Designing a minibinder against a Bacillaceae recombinase family protein

The surface this minibinder covers is a mostly helical patch on a recombinase family protein from Bacillaceae, where a hydrophobic strip runs between charged side chains. Every structure and binding outcome here comes from computation, and none from measurement.

Target: MKNNRKVIGLYTRVSSGQKAQFGQGMEQKIGIRVAKELFGQDIDIKFYVDEGFGPKCNTERNQMLKDVKQCKLDAVITYCVSRISNTFSHALKVVKEIHYSNVRFISIIEGEYTPLKLNREFKILEVLAQLERKDHAERIKKGDCV

Starting binder: SQRERFREFLSALREVLKTGNPSRMILKQLRRLYRRFERSGYLDDDDSDDDEREFERLWDRIPSA

Folding the sequences together gives this model.
């Protein structure tokens, strides 16, 4: 039987060439503490952990987004936005999916991006994302990103 | 063009100032984009002088800048 406990998704990502075990452990410990501070001591935490960056390094993020859309999570916590993606445009897309599913989004480094703040800032965030896409497209044409 | 993209960037910066206390996500992306214009060499061009002065004027108004 489900009680009134909140279910918090804790997303971590480690990169190759980093001390992944230490970074993952520290971010999880901090994330658990933040989850309990925000939602109380009696919570459920689901862990989602990806390793590396690139198109095939996102299995757990994709599962987490599926769980978000299926109303299985009350919030998503990550250490910083770049853990979701190091491409601003894609990270913003993920944050929007979380937000429009009525799931709170908290970045430990950037702070909680509340629903009100997201609603007020989406237009400007989209402009910044479009500028990044234009810069990336220009760099590909010059071969800088090959 | 780089000039068009920088002017779009300035327009975005003006909108940020209207929101008051911009989020850390916005500030990080603004800094990241500006560094890309620096690396591209656009800001070393004489044609960019007016745009650079406008950027400096706007950036100085950001509370956390």
């Amino acid at each position: 039987m489900k009680n009134n406990r909140k279910v918090i998704g804790l997303y971590t990502r480690v990169s190759s060439g980093q001390k992944a075990q230490f970074g993952q452990g520290m971010e999880q410990k901090i994330g658990i503490r933040v989850a309990k501070e925000l939602f109380g001591q009696d919570i459920d935490i689901k862990f989602y952990v990806d390793e590396g960056f690139g198109p095939k390094c996102n299995t757990e993020r994709n599962q987490m987004l599926k769980d978000v859309k299926q109303c299985k999570l009350d919030a998503v916590i990550t250490y910083c936005v770049s853990r979701i993606s190091n491409t601003f445009s894609h990270a913003l897309k993920v944050v929007k999916e979380i937000h429009y599913s009525n799931v709170r989004f908290i970045s430990i480094i950037e702070g909680e991006y509340t629903p009100l703040k997201l609603n007020r800032e989406f237009k400007i965030l989209e402009v910044l994302a479009q500028l990044e896409r234009k810069d990336h497209a220009e760099r590909i044409k010059k071969g800088d990103c090959v | 063009s780089q000039r068009e993209r920088f002017r779009e960037f300035l327009s975005a910066l003006r909108e940020v100032l209207k929101t008051g206390n911009p989020s850390r996500m916005i500030l990080k992306q603004l800094r990241r984009l500006y560094r890309r214009f620096e690396r591209s060499g656009y800001l070393d061009d004489d044609d960019s002088d007016d745009d650079e002065r406008e950027f400096e004027r706007l950036w100085d108004r950001i509370p956390s800048a």

The binder has 65 residues, so every higher number below belongs to the target. The strip includes Phe88, Ile124, Leu128 and Leu131, and faces the binder's first two helices. Each mutant is made from the current lead, initially the starting binder, and compared with it.

Q: A mutant changes arginine 5 to tyrosine, proline 22 to lysine, isoleucine 26 to alanine and arginine 36 to lysine. Arg5 touches Lys134 and Glu138, Pro22 grazes Glu121, Ile26 nestles among Glu121, Ile124, Leu125 and Leu128, and Arg36 pairs with Asp135. Is the predicted effect on affinity enhancing, neutral or detrimental?

A: Strongly detrimental, with no reliable pose. Losing Ile26's bulk may contribute, though no replacement is isolated.

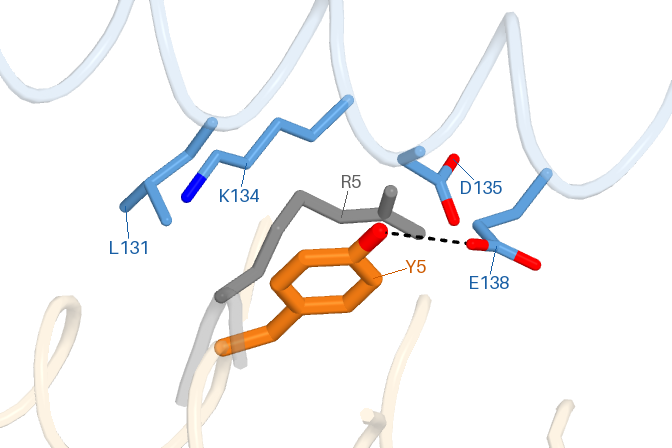
Arginine 5 (gray) to tyrosine (orange), near the target's Lys134 and Glu138 (blue). Here and below, any dashes link polar atoms that lie close in one sampled model; the text follows the consensus of the predictions, so the two can differ.

Q: Leu33, in the second helix, touches Leu128, Leu131 and Glu132. Is predicted binding enhanced by leucine 33 to arginine?

A: No, essentially unaltered, so the lead stays. Arginine keeps only Glu132, while Ala12 gains Val127, perhaps compensating.

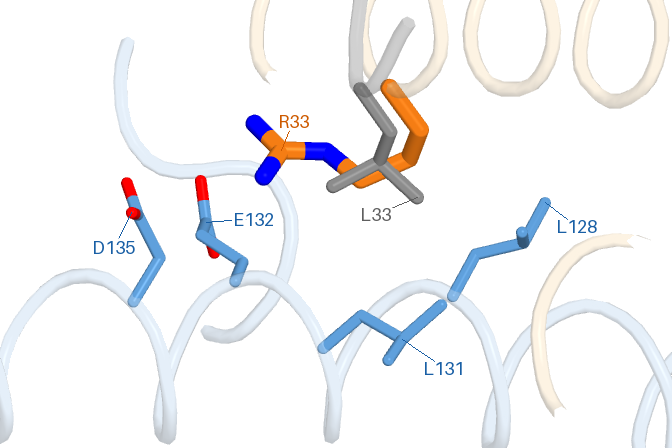
Leucine 33 to arginine, beside Leu128, Leu131 and Glu132.

Q: Gln29, a turn earlier, rests on Phe88 and Leu128. True or false: changing glutamine 29 to glutamate would outperform the current lead in predicted binding.

A: False, it would underperform. The contacts persist and do not explain the loss, though charge may be costly against hydrophobic neighbors.

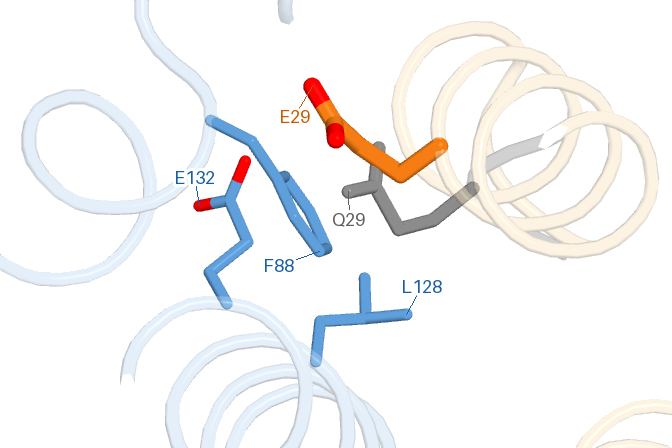
Glutamine 29 to glutamate, with Phe88, Leu128 and Glu132.

Q: Phe9 touches Leu131, joining Ile26 and Gln29 on the strip. Judge phenylalanine 9 to tryptophan, isoleucine 26 to tyrosine, glutamine 29 to tyrosine and arginine 36 to lysine together: does predicted binding drop?

A: Yes, it drops. Both tyrosines reach Phe88, but Trp9 only skims Leu131 and Val16 leaves Ile124. The larger rings may force the accompanying shift in pose.

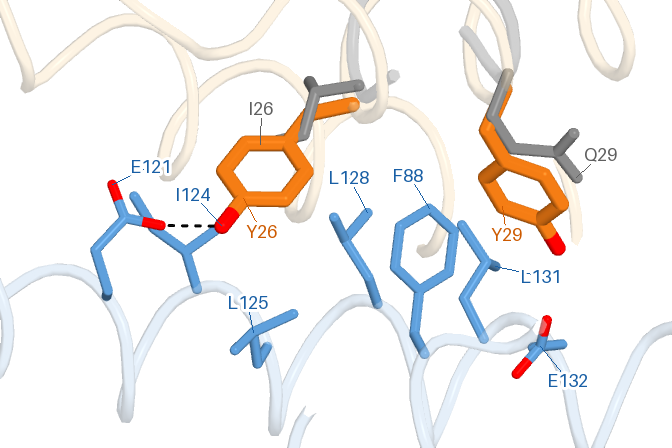
Isoleucine 26 and glutamine 29 to tyrosines, around Phe88, Glu121 and Leu131.

Q: Glu8 pairs with Lys134, Asn21's backbone bonds to Lys117, Met25 touches Phe88, Tyr113 and Leu125, and Arg32 engages Asn86 and Glu132. Classify the predicted effect of glutamate 8 to phenylalanine, asparagine 21 to arginine, methionine 25 to phenylalanine and arginine 32 to valine: enhancing, neutral or detrimental?

A: Severely detrimental. The binder finds no dependable placement, so contacts cannot identify a cause.

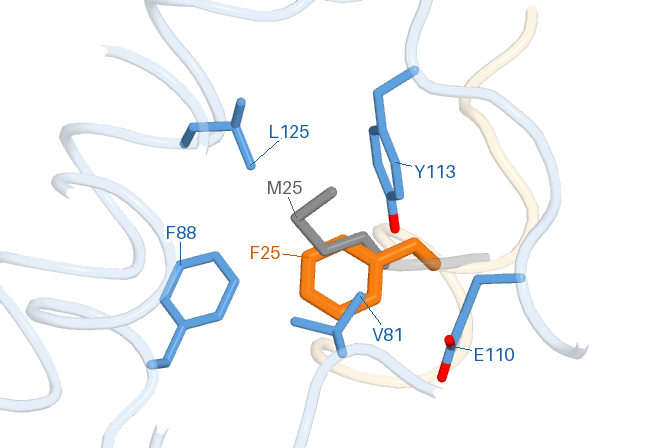
Methionine 25 to phenylalanine, near Phe88, Tyr113 and Leu125.

Q: Glu15 brushes Ile124, while Arg24 bonds to Ile109's backbone and touches Glu110. Is modelled binding enhanced by glutamate 15 to aspartate and arginine 24 to glutamine, plus isoleucine 26 to leucine and glutamine 29 to lysine on the strip?

A: No, diminished. Leu26 meets Phe88 and Ile124, and Lys29 meets Leu125. Both positions lose Leu128, possibly loosening the central packing.

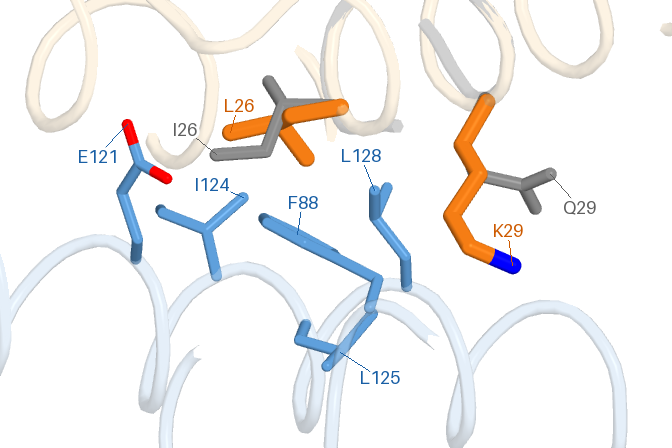
Isoleucine 26 to leucine and glutamine 29 to lysine, with Phe88, Ile124 and Leu125.

Q: True or false: glutamine 29 to lysine alone, against Phe88 and Leu128, is expected to outperform the current lead.

A: False, it would underperform. Lysine gains a salt bridge to Glu132 but loses Phe88. Either charge now fares poorly here, suggesting that this site prefers neutral glutamine.

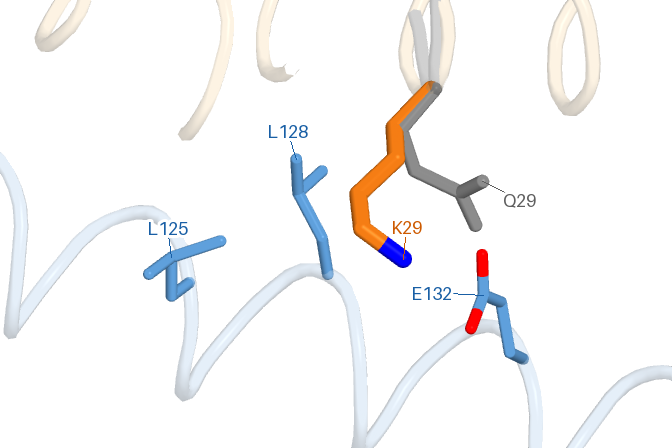
Glutamine 29 to lysine, beside Leu125, Leu128 and Glu132.

Q: Ala12, in the first helix, lightly contacts Ile124, Val127 and Leu128. Judge alanine 12 to glycine: does predicted binding drop?

A: Yes, steeply, leaving no trustworthy pose. Glycine removes a methyl group and frees the backbone, which may weaken both packing and helix.

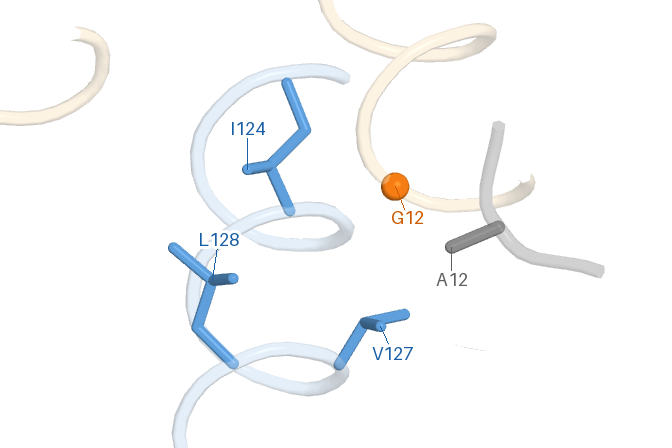
Alanine 12 to glycine, facing Ile124, Val127 and Leu128.

Q: Arg5, Arg32 and Arg36 meet the target's charged border, and Gln29 its strip. Classify the computed effect on affinity of arginine 5 to tyrosine, glutamine 29 to valine, arginine 32 to asparagine and arginine 36 to tyrosine.

A: Strongly detrimental. The binder shifts, with both tyrosines on Leu131 and Val29 on the strip. Salt bridges to Glu132, Lys134 and Asp135 vanish, and the new packing apparently cannot compensate.

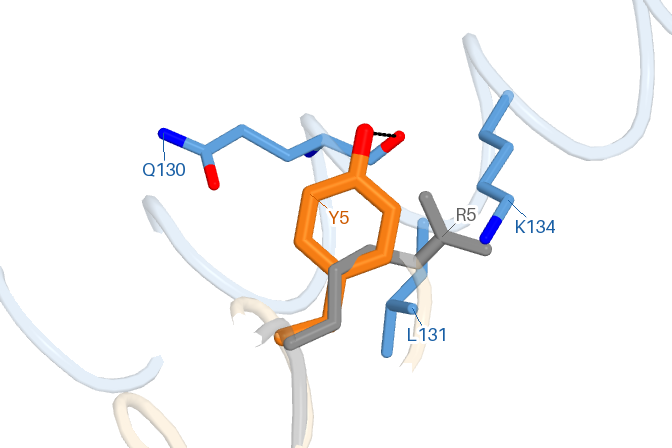
Arginine 5 to tyrosine, with Gln130, Leu131 and Lys134.

Q: Val16 and Ile26 share Ile124, while Glu8 and Asn21 hold target lysines. Is predicted binding enhanced by glutamate 8 to phenylalanine, valine 16 to tryptophan, asparagine 21 to glutamine and isoleucine 26 to valine?

A: No, greatly diminished, and the placement becomes uncertain. Crowding around Ile124 is one possibility among several.

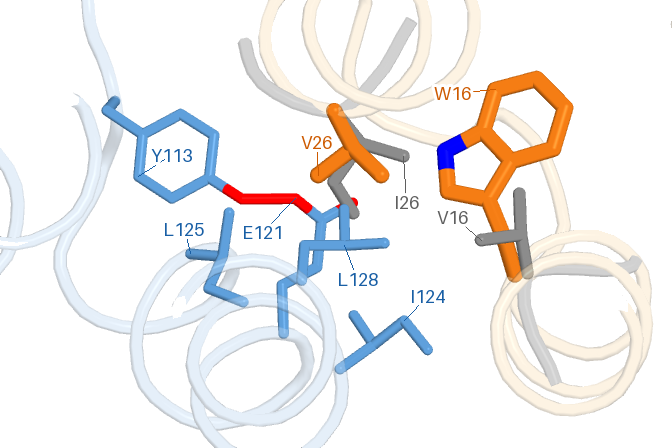
Isoleucine 26 to valine and valine 16 to tryptophan, around Glu121, Ile124 and Leu128.

Q: Ile26 and Leu30 share Leu128, whereas Asp60 and Ala65 lack stable target contacts. True or false: isoleucine 26 to phenylalanine, leucine 30 to isoleucine, aspartate 60 to serine and alanine 65 to leucine together would beat the current lead in predicted binding.

A: False, the mutant would underperform. Phe26 reaches Phe88 as the binder moves, but neither it nor Ile30 retains Leu128. The ring may be too bulky.

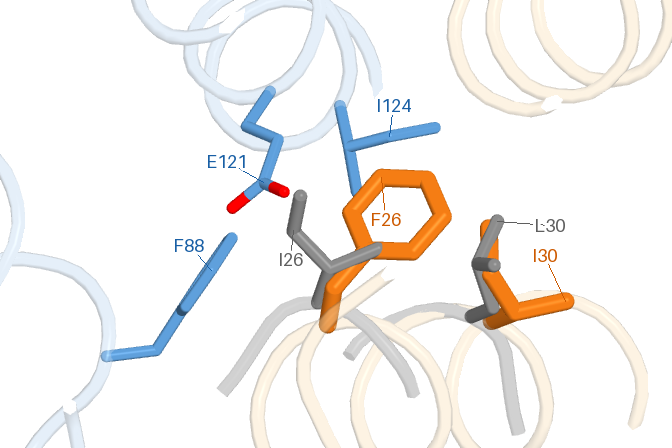
Isoleucine 26 to phenylalanine and leucine 30 to isoleucine, near Phe88, Glu121 and Ile124.

Q: Ala12 skims the strip, and Lys28, Arg32 and Arg36 pair with Glu110, Glu132 and Asp135. Judge alanine 12 to threonine, lysine 28 to methionine, arginine 32 to isoleucine and arginine 36 to glutamate: does modelled binding drop?

A: No, it holds about steady, and the lead stays. Those salt bridges disappear while Thr12 settles against Val127 and Leu128. Either the bridges contribute little or the packing offsets their loss.

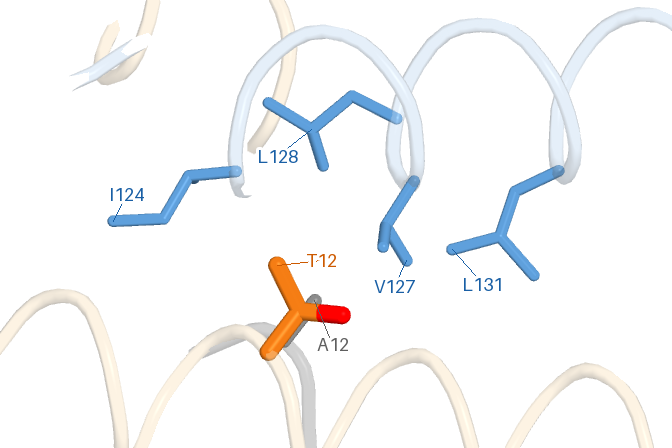
Alanine 12 to threonine, facing Val127 and Leu128.

Q: Arg24 opens the second helix, contacting Ile109 and Glu110. Is arginine 24 to tryptophan predicted to be enhancing, neutral or detrimental?

A: Detrimental. Tryptophan only grazes Glu110, and the hydrogen bond to the target's backbone is gone, a plausible cause.

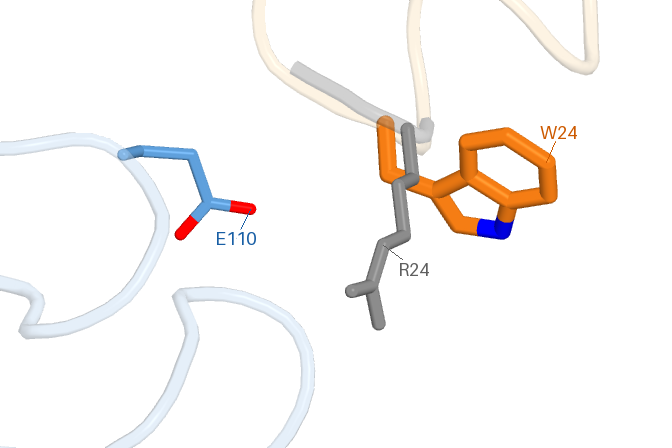
Arginine 24 to tryptophan, beside Glu110.

Q: At that same contact, is predicted binding enhanced by arginine 24 to asparagine?

A: No, essentially unaltered, so arginine stays. Asparagine bonds to Glu110's backbone, suggesting that hydrogen bonding to this loop matters more than charge.

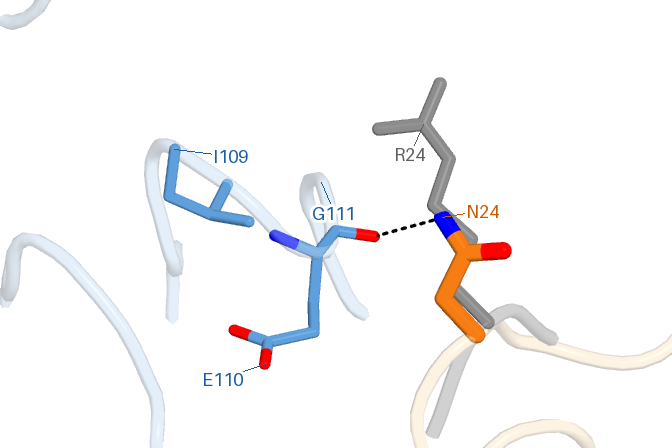
Arginine 24 to asparagine, with Ile109, Glu110 and Gly111.

Q: Glu8 contacts Leu131 and Lys134, while Ile26, Leu30 and Leu33 surround Leu128. True or false: glutamate 8 to glutamine, isoleucine 26 to leucine, leucine 30 to isoleucine and leucine 33 to arginine together would outperform the current lead in predicted binding.

A: True, and all four carry forward in the new lead. In a shifted pose, Gln8 hydrogen bonds to Gln130 and Lys134, Leu26 reaches Phe88, and Ile30 just brushes Leu128. Arg33 lies across Leu128 and Leu131 and pairs with Glu132 and Asp135, seemingly suiting both strip and border. It was neutral alone, so credit belongs to the combination.

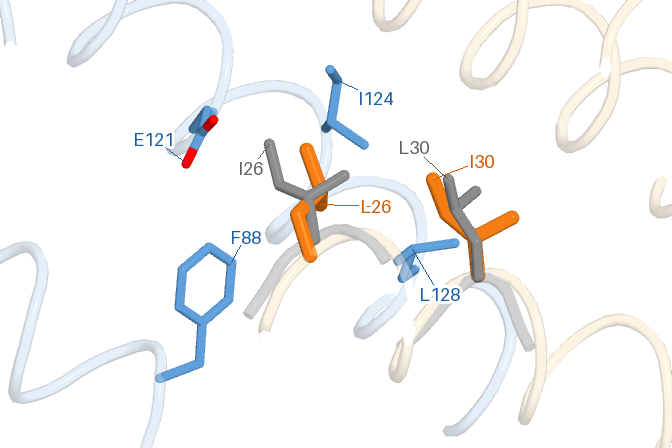
Isoleucine 26 to leucine and leucine 30 to isoleucine, among Phe88, Ile124 and Leu128.

Q: Ser23, in the binder's loop, now touches Phe88 and Glu110 and bonds to Glu121 through both backbone and side chain. Judge serine 23 to asparagine: does predicted binding drop?

A: Yes, it drops. Asparagine bonds to Glu110 but loses both links to Glu121, perhaps because its size displaces the loop.

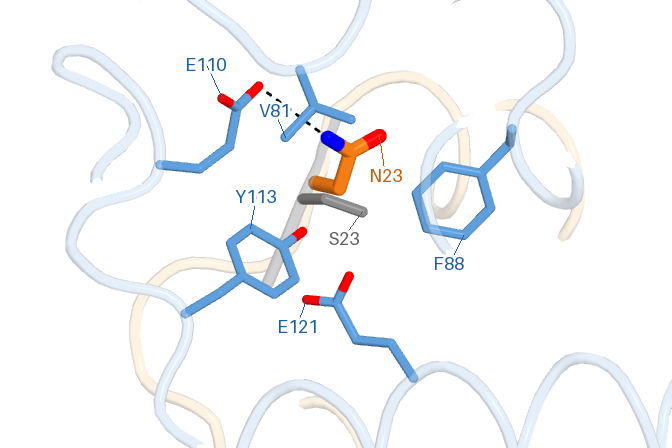
Serine 23 to asparagine, near Phe88, Glu110 and Glu121.

Q: Starting from those same contacts, classify the predicted effect of serine 23 to alanine: enhancing, neutral or detrimental?

A: Enhancing, and it becomes the lead. Alanine keeps Phe88 and the backbone bond to Glu121, which Thr19 now also touches. Small size appears more useful here than a hydroxyl.

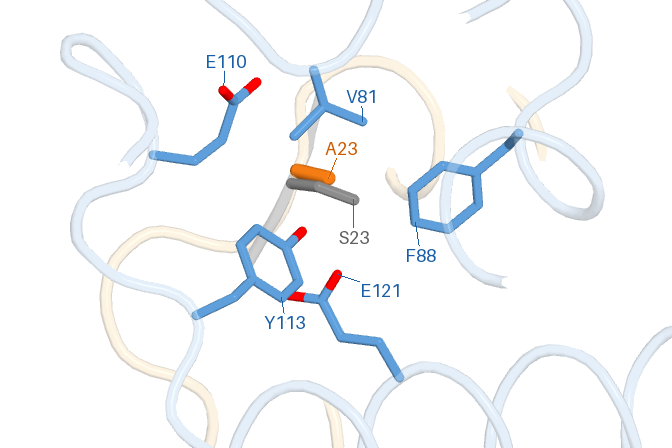
Serine 23 to alanine, near Phe88, Glu110 and Glu121.

The best design carries Gln8, Ala23, Leu26, Ile30 and Arg33. It has a confidently modelled interface and is predicted to bind far better than the start.

Final binder: SQRERFRQFLSALREVLKTGNPARMLLKQIRRRYRRFERSGYLDDDDSDDDEREFERLWDRIPSA

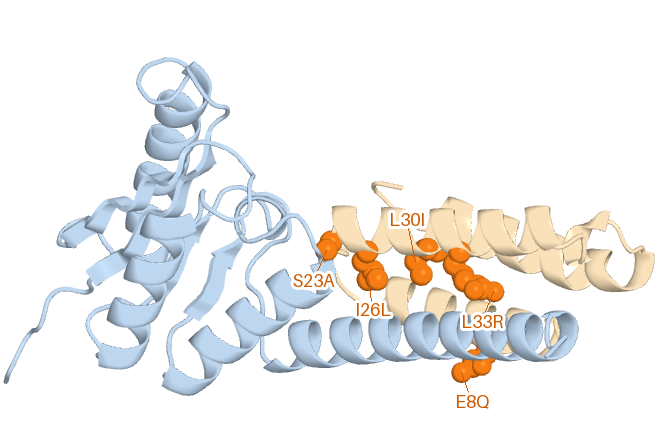
The final complex, with the target pale blue, the binder pale orange and replaced side chains as orange spheres.

The predictions favor closely fitted hydrophobic cover: Phe9, Ala12 and Val16 along the target helix from Ile124 to Leu131, with Met25 and Leu26 against Phe88. They favor a small residue at 23, whose backbone bonds to Glu121, and a polar one at 24 by the Glu110 loop. At the border, the best combination sets Gln8 against Gln130 and Lys134, and Arg5 and Arg33 against the acidic run of Glu132, Asp135 and Glu138.

They disfavor glycine at 12, asparagine at 23, tryptophan at 24 and either charge at 29. Aromatic rings at 26 also look unpromising, though they appear only alongside other replacements. An added salt bridge is no guarantee of better predicted binding, so weigh it against the packing it may disturb.